# Substitutions in a minibinder against acyl carrier protein

The target, acyl carrier protein from Hyphomicrobiales: MTDEDIRRLIAEALRYAAVPHFRDSDVEAAFVAGARDIAVRDLDIDSLASMELCIAIETSTGVSIVPGDLVSIASLGQLVDRVRGG

The starting design, a 69-residue minibinder: NNVSSSESEEARLRYYKEALREYKGDAKRLERRIAREAAEGSPEVVRLIRLLRQAKKEIKKYEELIANN

Modelled complex:
Amino acid sequence: MTDEDIRRLIAEALRYAAVPHFRDSDVEAAFVAGARDIAVRDLDIDSLASMELCIAIETSTGVSIVPGDLVSIASLGQLVDRVRGG
Amino acid sequence: NNVSSSESEEARLRYYKEALREYKGDAKRLERRIAREAAEGSPEVVRLIRLLRQAKKEIKKYEELIANN
């Protein structure tokens, strides 16, 4: 699975969880392309969206990530790294 | 540092309690939505049950953190 594949899956999970600041098409497209990193705190992810995101990631990749892990992950690039390593 | 340690412990406990309250609220809303969606025969019920299970895991986690603090 390539880094671009992982970025695309994360983007899909964020869209599914209806994370408000990610649905800007310019930001999403730049992240998928690897041209931009996005701070997790800038996404304003609430507790429900955190659970939806984690479930979507595990379902798509088999990597177990829990909402508490998202607290310690500073950026979507670091989330890509966690999914790749894991 | 002793003062910072006591204040940090209080802040950490406050965070755990706030997180617990949020996940308990999520669980209540999910249970109500599951009841409604099940009555309607919605395919969303399976997804909502997975979310409820995750919320219950978070509740248990924060209850344990609060009890051990």

The site is a largely helical face of the target, where nonpolar Leu48, Met51, Ile55 and Pro67 lie among polar Tyr16, Ser47, Glu52 and Thr59. The binder meets it with Tyr23 and Asp26 from its first helix and Arg47, Arg50, Leu51, Gln54, Ala55 and Glu58 from its second.

All structures and binding effects here are computed predictions, with no experimental measurements behind them. Each mutant carries substitutions in the binder and is compared with the parent sequence, the best design up to that point.

## 1. E58M

Is the E58M mutant predicted to be a weaker or stronger partner for the target? Far weaker, it appears. The binder's Glu58, on the second helix, rests against the target's Pro67. Methionine removes the charge and might seem a good match for a proline ring, yet the mutant cannot be placed reliably on the target. That lone contact does not explain the loss.

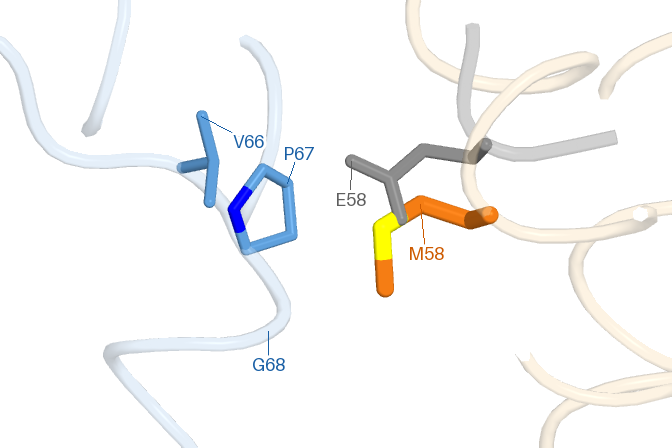
E58M near the target's Val66, Pro67 and Gly68, with the old side chain in gray, the new one in orange and target residues in blue. In every panel, a dashed line is a polar contact in that particular model; only those that persist from model to model count as bonds in the text.

## 2. R50Y and A55S

Is R50Y with A55S a predicted upgrade? No, a large downgrade, with no dependable binding pose. In the parent sequence, Arg50 lies along the target's Ile55 and hydrogen-bonds to its Thr59, while Ala55 touches the target's Met51. Tyrosine may be too rigid to replace arginine, and serine puts a hydroxyl beside a nonpolar group. Either could be responsible.

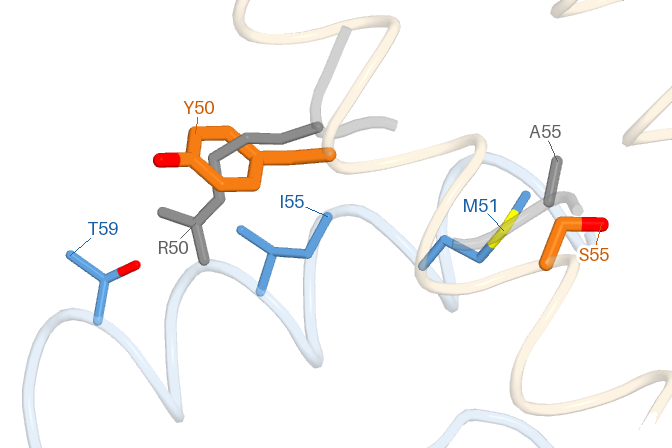
R50Y and A55S beside the target's Met51, Ile55 and Thr59.

## 3. Y23F

With Y23F, would the binder be expected to hold the target more firmly? No, about as firmly as before. Phenylalanine keeps the contacts that Tyr23 makes with the target's Ser47 and Met51 and adds one with Pro67. The ring seems to do the work, with the hydroxyl dispensable. The parent sequence stays.

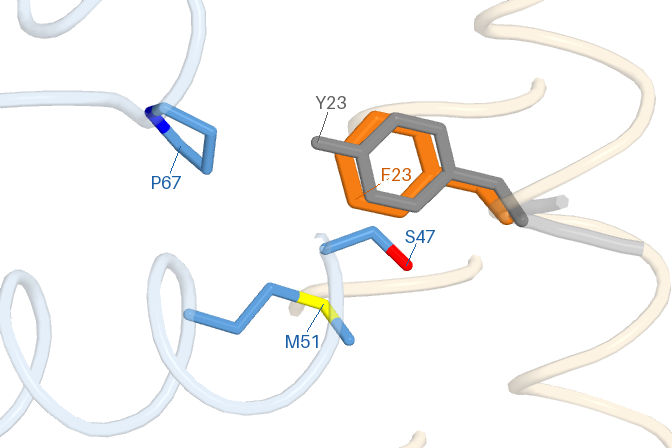
Y23F with the target's Ser47, Met51 and Pro67.

## 4. L51M

Does L51M make a weaker or stronger partner in the model? Weaker, it appears. The binder's Leu51 sits at the center of the interface, against the target's Leu48, Met51, Glu52 and Ile55. Methionine is also nonpolar, but yields no trustworthy pose, suggesting that leucine's compact, branched shape matters.

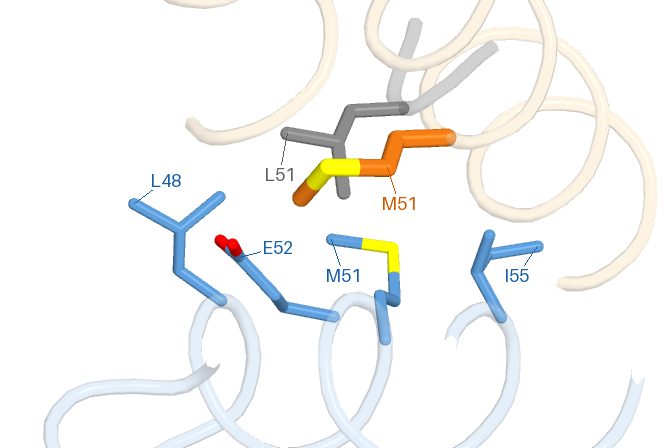
L51M among the target's Leu48, Met51, Glu52 and Ile55.

## 5. L51H

Is L51H an upgrade by prediction? No, a steep downgrade, and the binder's position is again uncertain. A flat, polar histidine ring probably fits poorly where leucine nestles among the target's Leu48, Met51 and Ile55, and burying its nitrogens would be costly without hydrogen-bond partners.

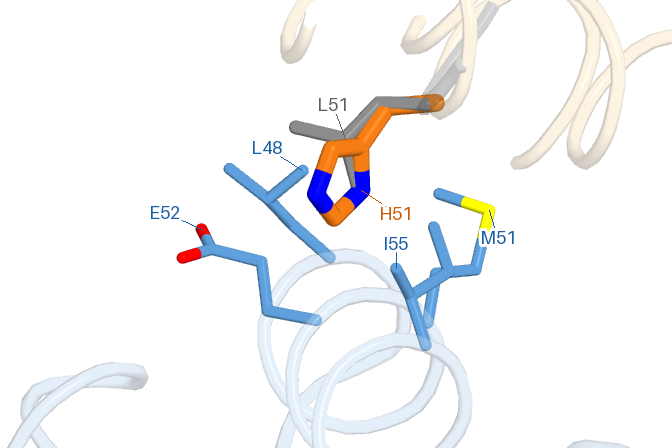
L51H laid onto the parent's pose, with the target's Leu48, Met51, Glu52 and Ile55.

## 6. Y15W and E58F

Given Y15W and E58F, would the modelled binder grip more firmly? No, about as firmly, though in a shifted pose. Tyr15, on the first helix, only grazes the target's Val71, whereas the larger Trp15 lies against its Ser64 and Val66. Binder position 58 leaves the target's Pro67 for its Ile55 and Glu58.

The binder's Glu22 gains a hydrogen bond to the backbone of the target's Gly68, and Tyr23 gives up the target's Ser47 while gaining Ile55 and Pro67. The hydrogen bonds from binder Asp26 to target Ser47 and from binder Arg50 to target Thr59 disappear. Gains and losses seem to cancel, and neither substitution is kept.

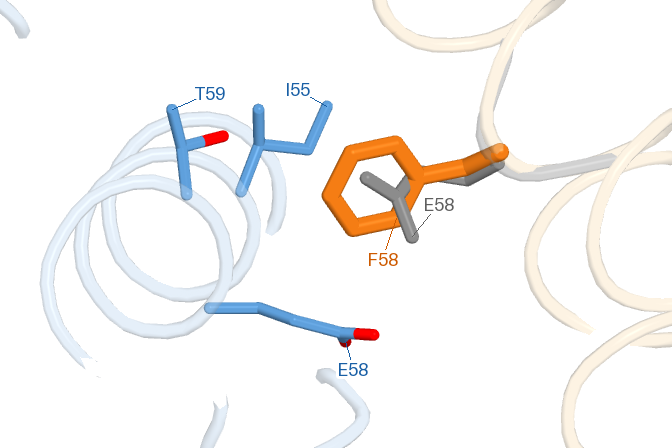
E58F near the target's Ile55, Glu58 and Thr59, with the old binder laid onto the new pose.

## 7. E22D and Q54M

Is the E22D, Q54M mutant a weaker or stronger partner in the prediction? Far stronger, it appears. On the second helix, Gln54 touches only the target's Met51, while Met54 reaches its Met51, Cys54, Ile55 and Pro67. A long, flexible, nonpolar side chain plausibly suits this greasy patch better than an amide does. On the first helix, residue 22 just brushes the target's Ser47 as either acid.

The contacts point to Q54M, although the two substitutions are not tested apart. Both enter the parent sequence.

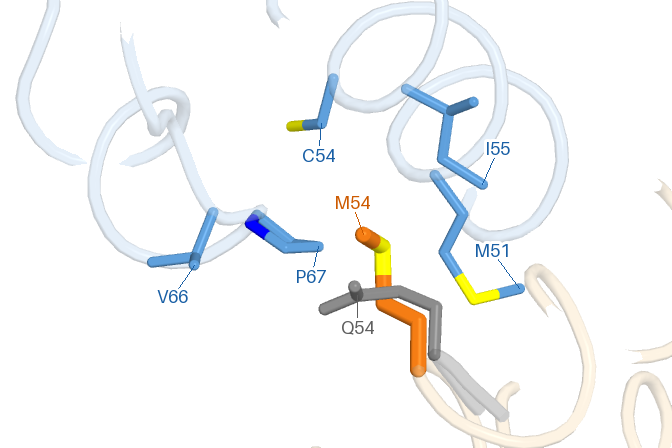
Q54M with the target's Met51, Cys54, Ile55, Val66 and Pro67.

## 8. R47H

Is R47H a computed upgrade? Yes, an upgrade. The binder's Arg47 hydrogen-bonds to the target's Tyr16 and forms a salt bridge with its Glu52. His47 hydrogen-bonds to both and packs against the target's Tyr16 and Ile55. The compact ring may serve both polar partners while covering nonpolar surface, outweighing the lost salt bridge. R47H joins the parent sequence.

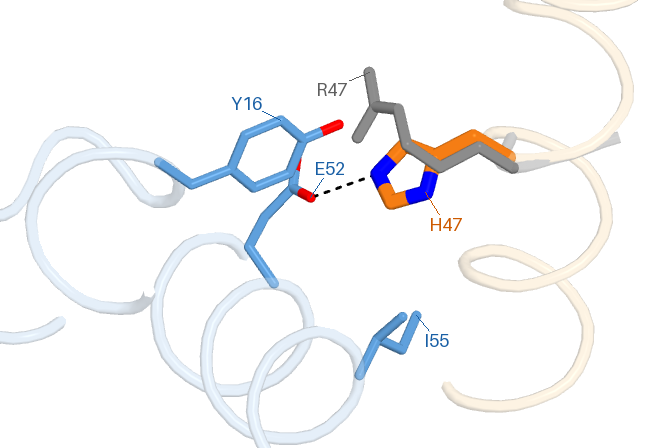
R47H beside the target's Tyr16, Glu52 and Ile55.

## 9. Y23F

Would Y23F tighten the predicted hold of this new parent sequence? No, it holds about as firmly as before. The ring again keeps the target's Ser47 and Met51 and picks up Pro67, so an extra contact need not bring a gain. Tyr23 stays.

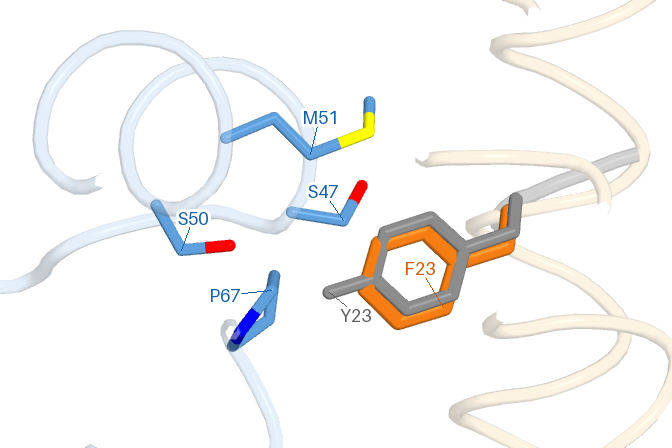
Y23F with the target's Ser47, Ser50, Met51 and Pro67.

## 10. K60A

Is the K60A mutant expected to be a weaker or stronger partner? Apparently neither. Position 60 is on the second helix but has no lasting contact with the target as lysine or alanine, so removing its charge leaves little to gain or lose. Lys60 stays.

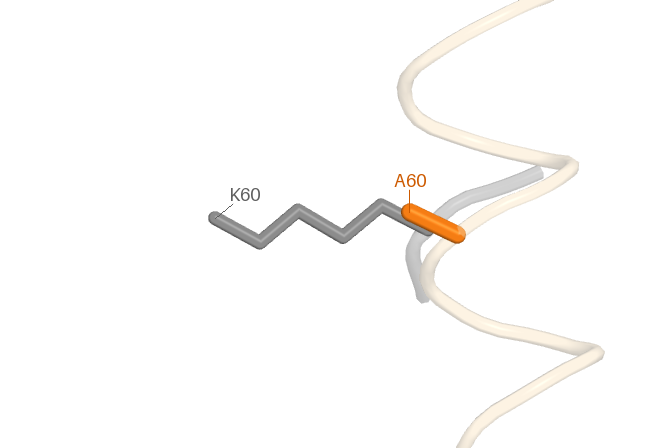
K60A, with no target residue close enough to draw.

## 11. V3L and Y23F

Is V3L with Y23F an upgrade in the model? No, more of a sidegrade. Residue 3, near the binder's N-terminus, does not engage the target before or after. Phe23 once more adds the target's Pro67 to Ser47 and Met51 without benefit. Neither substitution is carried forward.

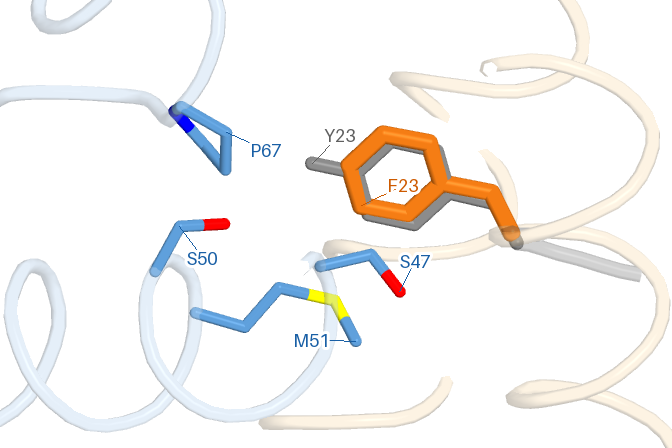
Y23F beside the target's Ser47, Ser50, Met51 and Pro67.

## 12. R32K and E58M

With R32K and E58M, would the binder be predicted to hold on more firmly? No, less firmly. Residue 32, on the first helix, stays positive and makes no steady target contact. Met58 touches the target's Pro67, just as the binder's Glu58 does, so the contacts leave the decline unexplained. E58M is the likelier cause, given its poor showing alone, but this pair cannot settle that.

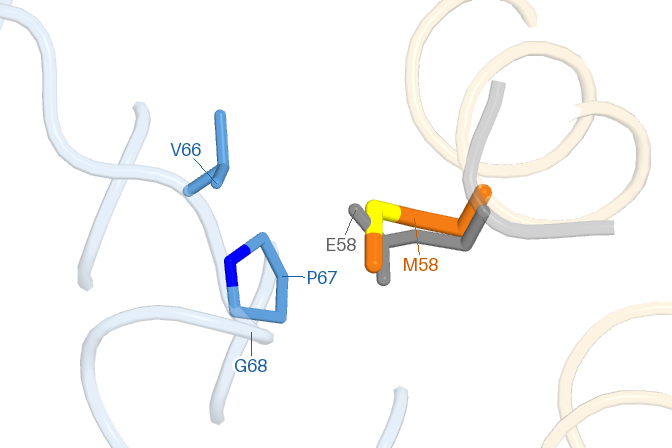
E58M near the target's Val66, Pro67 and Gly68.

## 13. K28A

Does K28A give a weaker or stronger computed partner? Apparently neither. Lys28, on the first helix, has no persistent contact with the target, and neither does alanine. Its length and charge seem unimportant to the interface, and the parent sequence is unchanged.

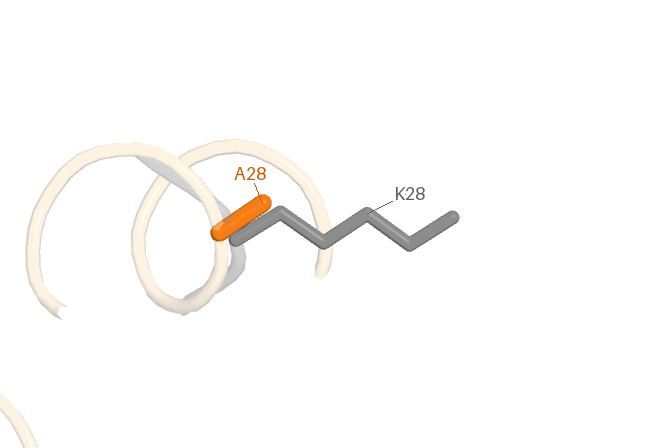
K28A, with no target residue near enough to show.

## 14. E10A

Is E10A a predicted upgrade? No, another sidegrade. This substitution removes a negative charge from the first helix. Alanine generally favors helices, but neither residue settles against the target here, and Glu10 is retained.

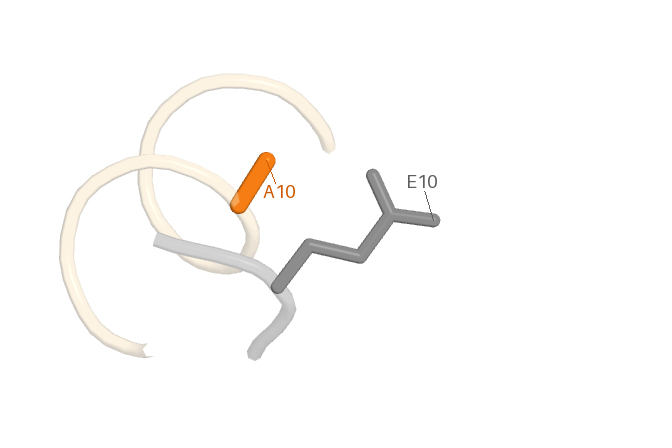
E10A, with no target residue within drawing range.

## 15. A55I

Would A55I give the binder a firmer expected hold? No, a much looser one, with no reliable pose. The binder's Ala55 meets the target's Met51 with just a methyl group. Isoleucine is nonpolar too, but its bulk probably crowds that methionine and keeps the helix from seating.

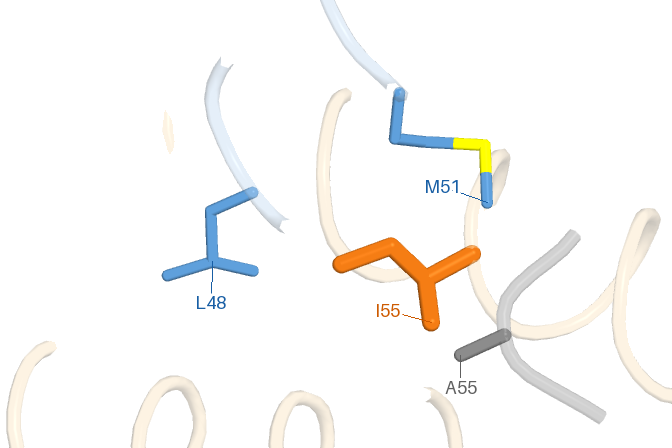
A55I beside the target's Leu48 and Met51.

## 16. E63K and N68Q

Is the E63K, N68Q mutant a weaker or stronger partner as modelled? Apparently neither. One substitution reverses a charge and the other lengthens an amide, both toward the end of the second helix. Neither position makes steady contact with the target before or after, and both are left as they were.

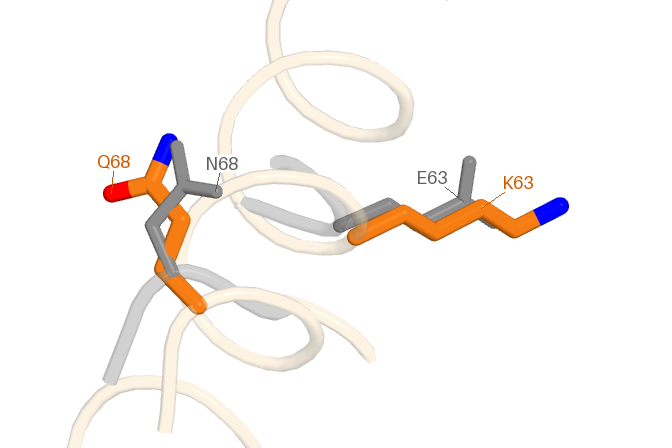
E63K and N68Q, with no target residue close enough to draw.

## 17. R50L and L51A

Is R50L with L51A an upgrade by computation? No, a large downgrade. In the parent sequence, Arg50 packs against the target's Ile55, hydrogen-bonds to its Thr59 and forms a salt bridge with its Glu58. Leu50 keeps only the packing. Ala51 merely skims the target's Met51 and Ile55, losing leucine's contacts with Leu48 and Glu52.

The binder's His47 also loses its hydrogen bond to the target's Glu52, and Met54 loses the target's Ile55. Hollowing out the center and removing polar anchors probably both hurt, but their shares cannot be separated.

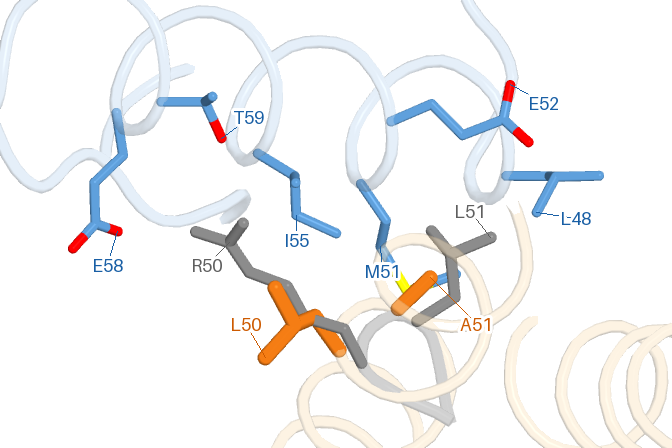
L51A and R50L with the target's Leu48, Met51, Glu52, Ile55, Glu58 and Thr59.

## 18. Y16N

With Y16N, would the modelled hold be firmer? No, about as firm as before. The binder's own Tyr16, on the first helix, has no consistent target contact, and the smaller asparagine gains none. The interface does not seem to need this ring, and the parent sequence stands.

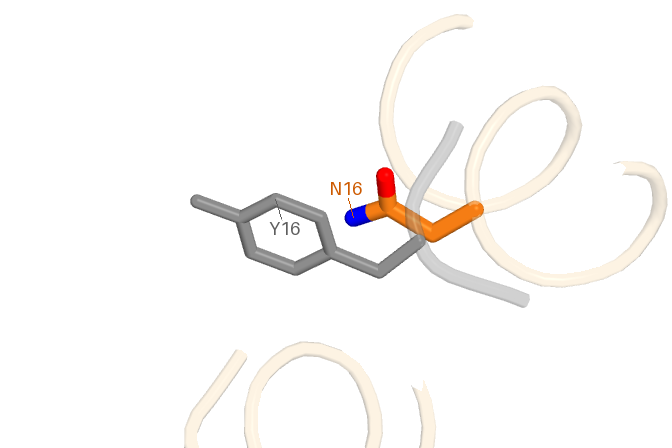
Y16N, with no target residue near enough to show.

## 19. M54S

Is the M54S mutant predicted to be a weaker or stronger partner? Far weaker, it appears, and no pose can be trusted. The binder's Met54 spans the target's Met51, Cys54, Ile55 and Pro67. Serine is short and polar and would probably leave that patch uncovered, which agrees with methionine also outreaching glutamine here.

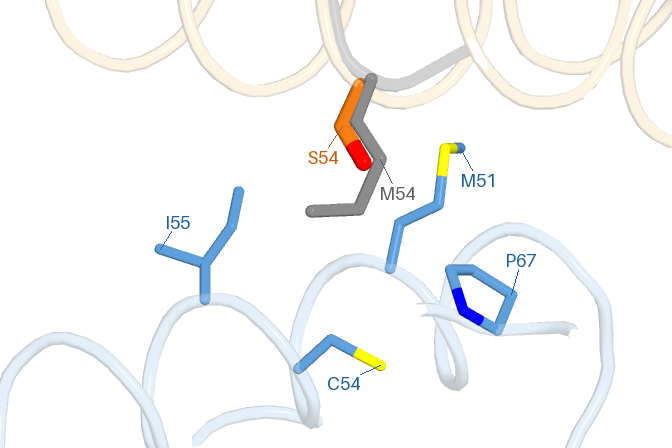
M54S laid onto the parent's pose, with the target's Met51, Cys54, Ile55 and Pro67.

## Which design comes out best?

The best design carries E22D, R47H and Q54M. It is predicted to bind far better than the starting design, and its interface is modelled with confidence.

Its sequence: NNVSSSESEEARLRYYKEALRDYKGDAKRLERRIAREAAEGSPEVVHLIRLLRMAKKEIKKYEELIANN

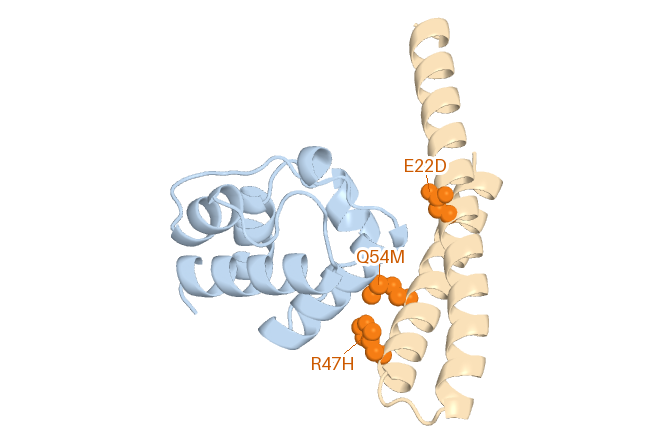
The final complex, with the target in pale blue, the binder in pale orange and the side chains that differ from the start as orange spheres.

## What does this target want from a binder?

The predictions favor close nonpolar packing around the target's Met51 and Ile55, supplied mainly by the binder's second helix. They prefer leucine at binder position 51, a long nonpolar methionine at 54 reaching the target's Cys54 and Pro67, and a small alanine at 55. At binder position 23, tyrosine and phenylalanine serve about equally.

Around that core, they favor polar partners. Histidine is preferred to arginine at binder position 47, facing the target's Tyr16 and Glu52. Arg50 pairs with the target's Glu58 and Thr59, though it is never replaced on its own. Asp26, never varied, hydrogen-bonds to the target's Ser47 and the backbone of its Leu48.

The predictions argue against methionine or histidine at binder position 51, a short polar residue at 54, added bulk at 55 and methionine at 58. Substitutions confined to positions away from the target make little predicted difference.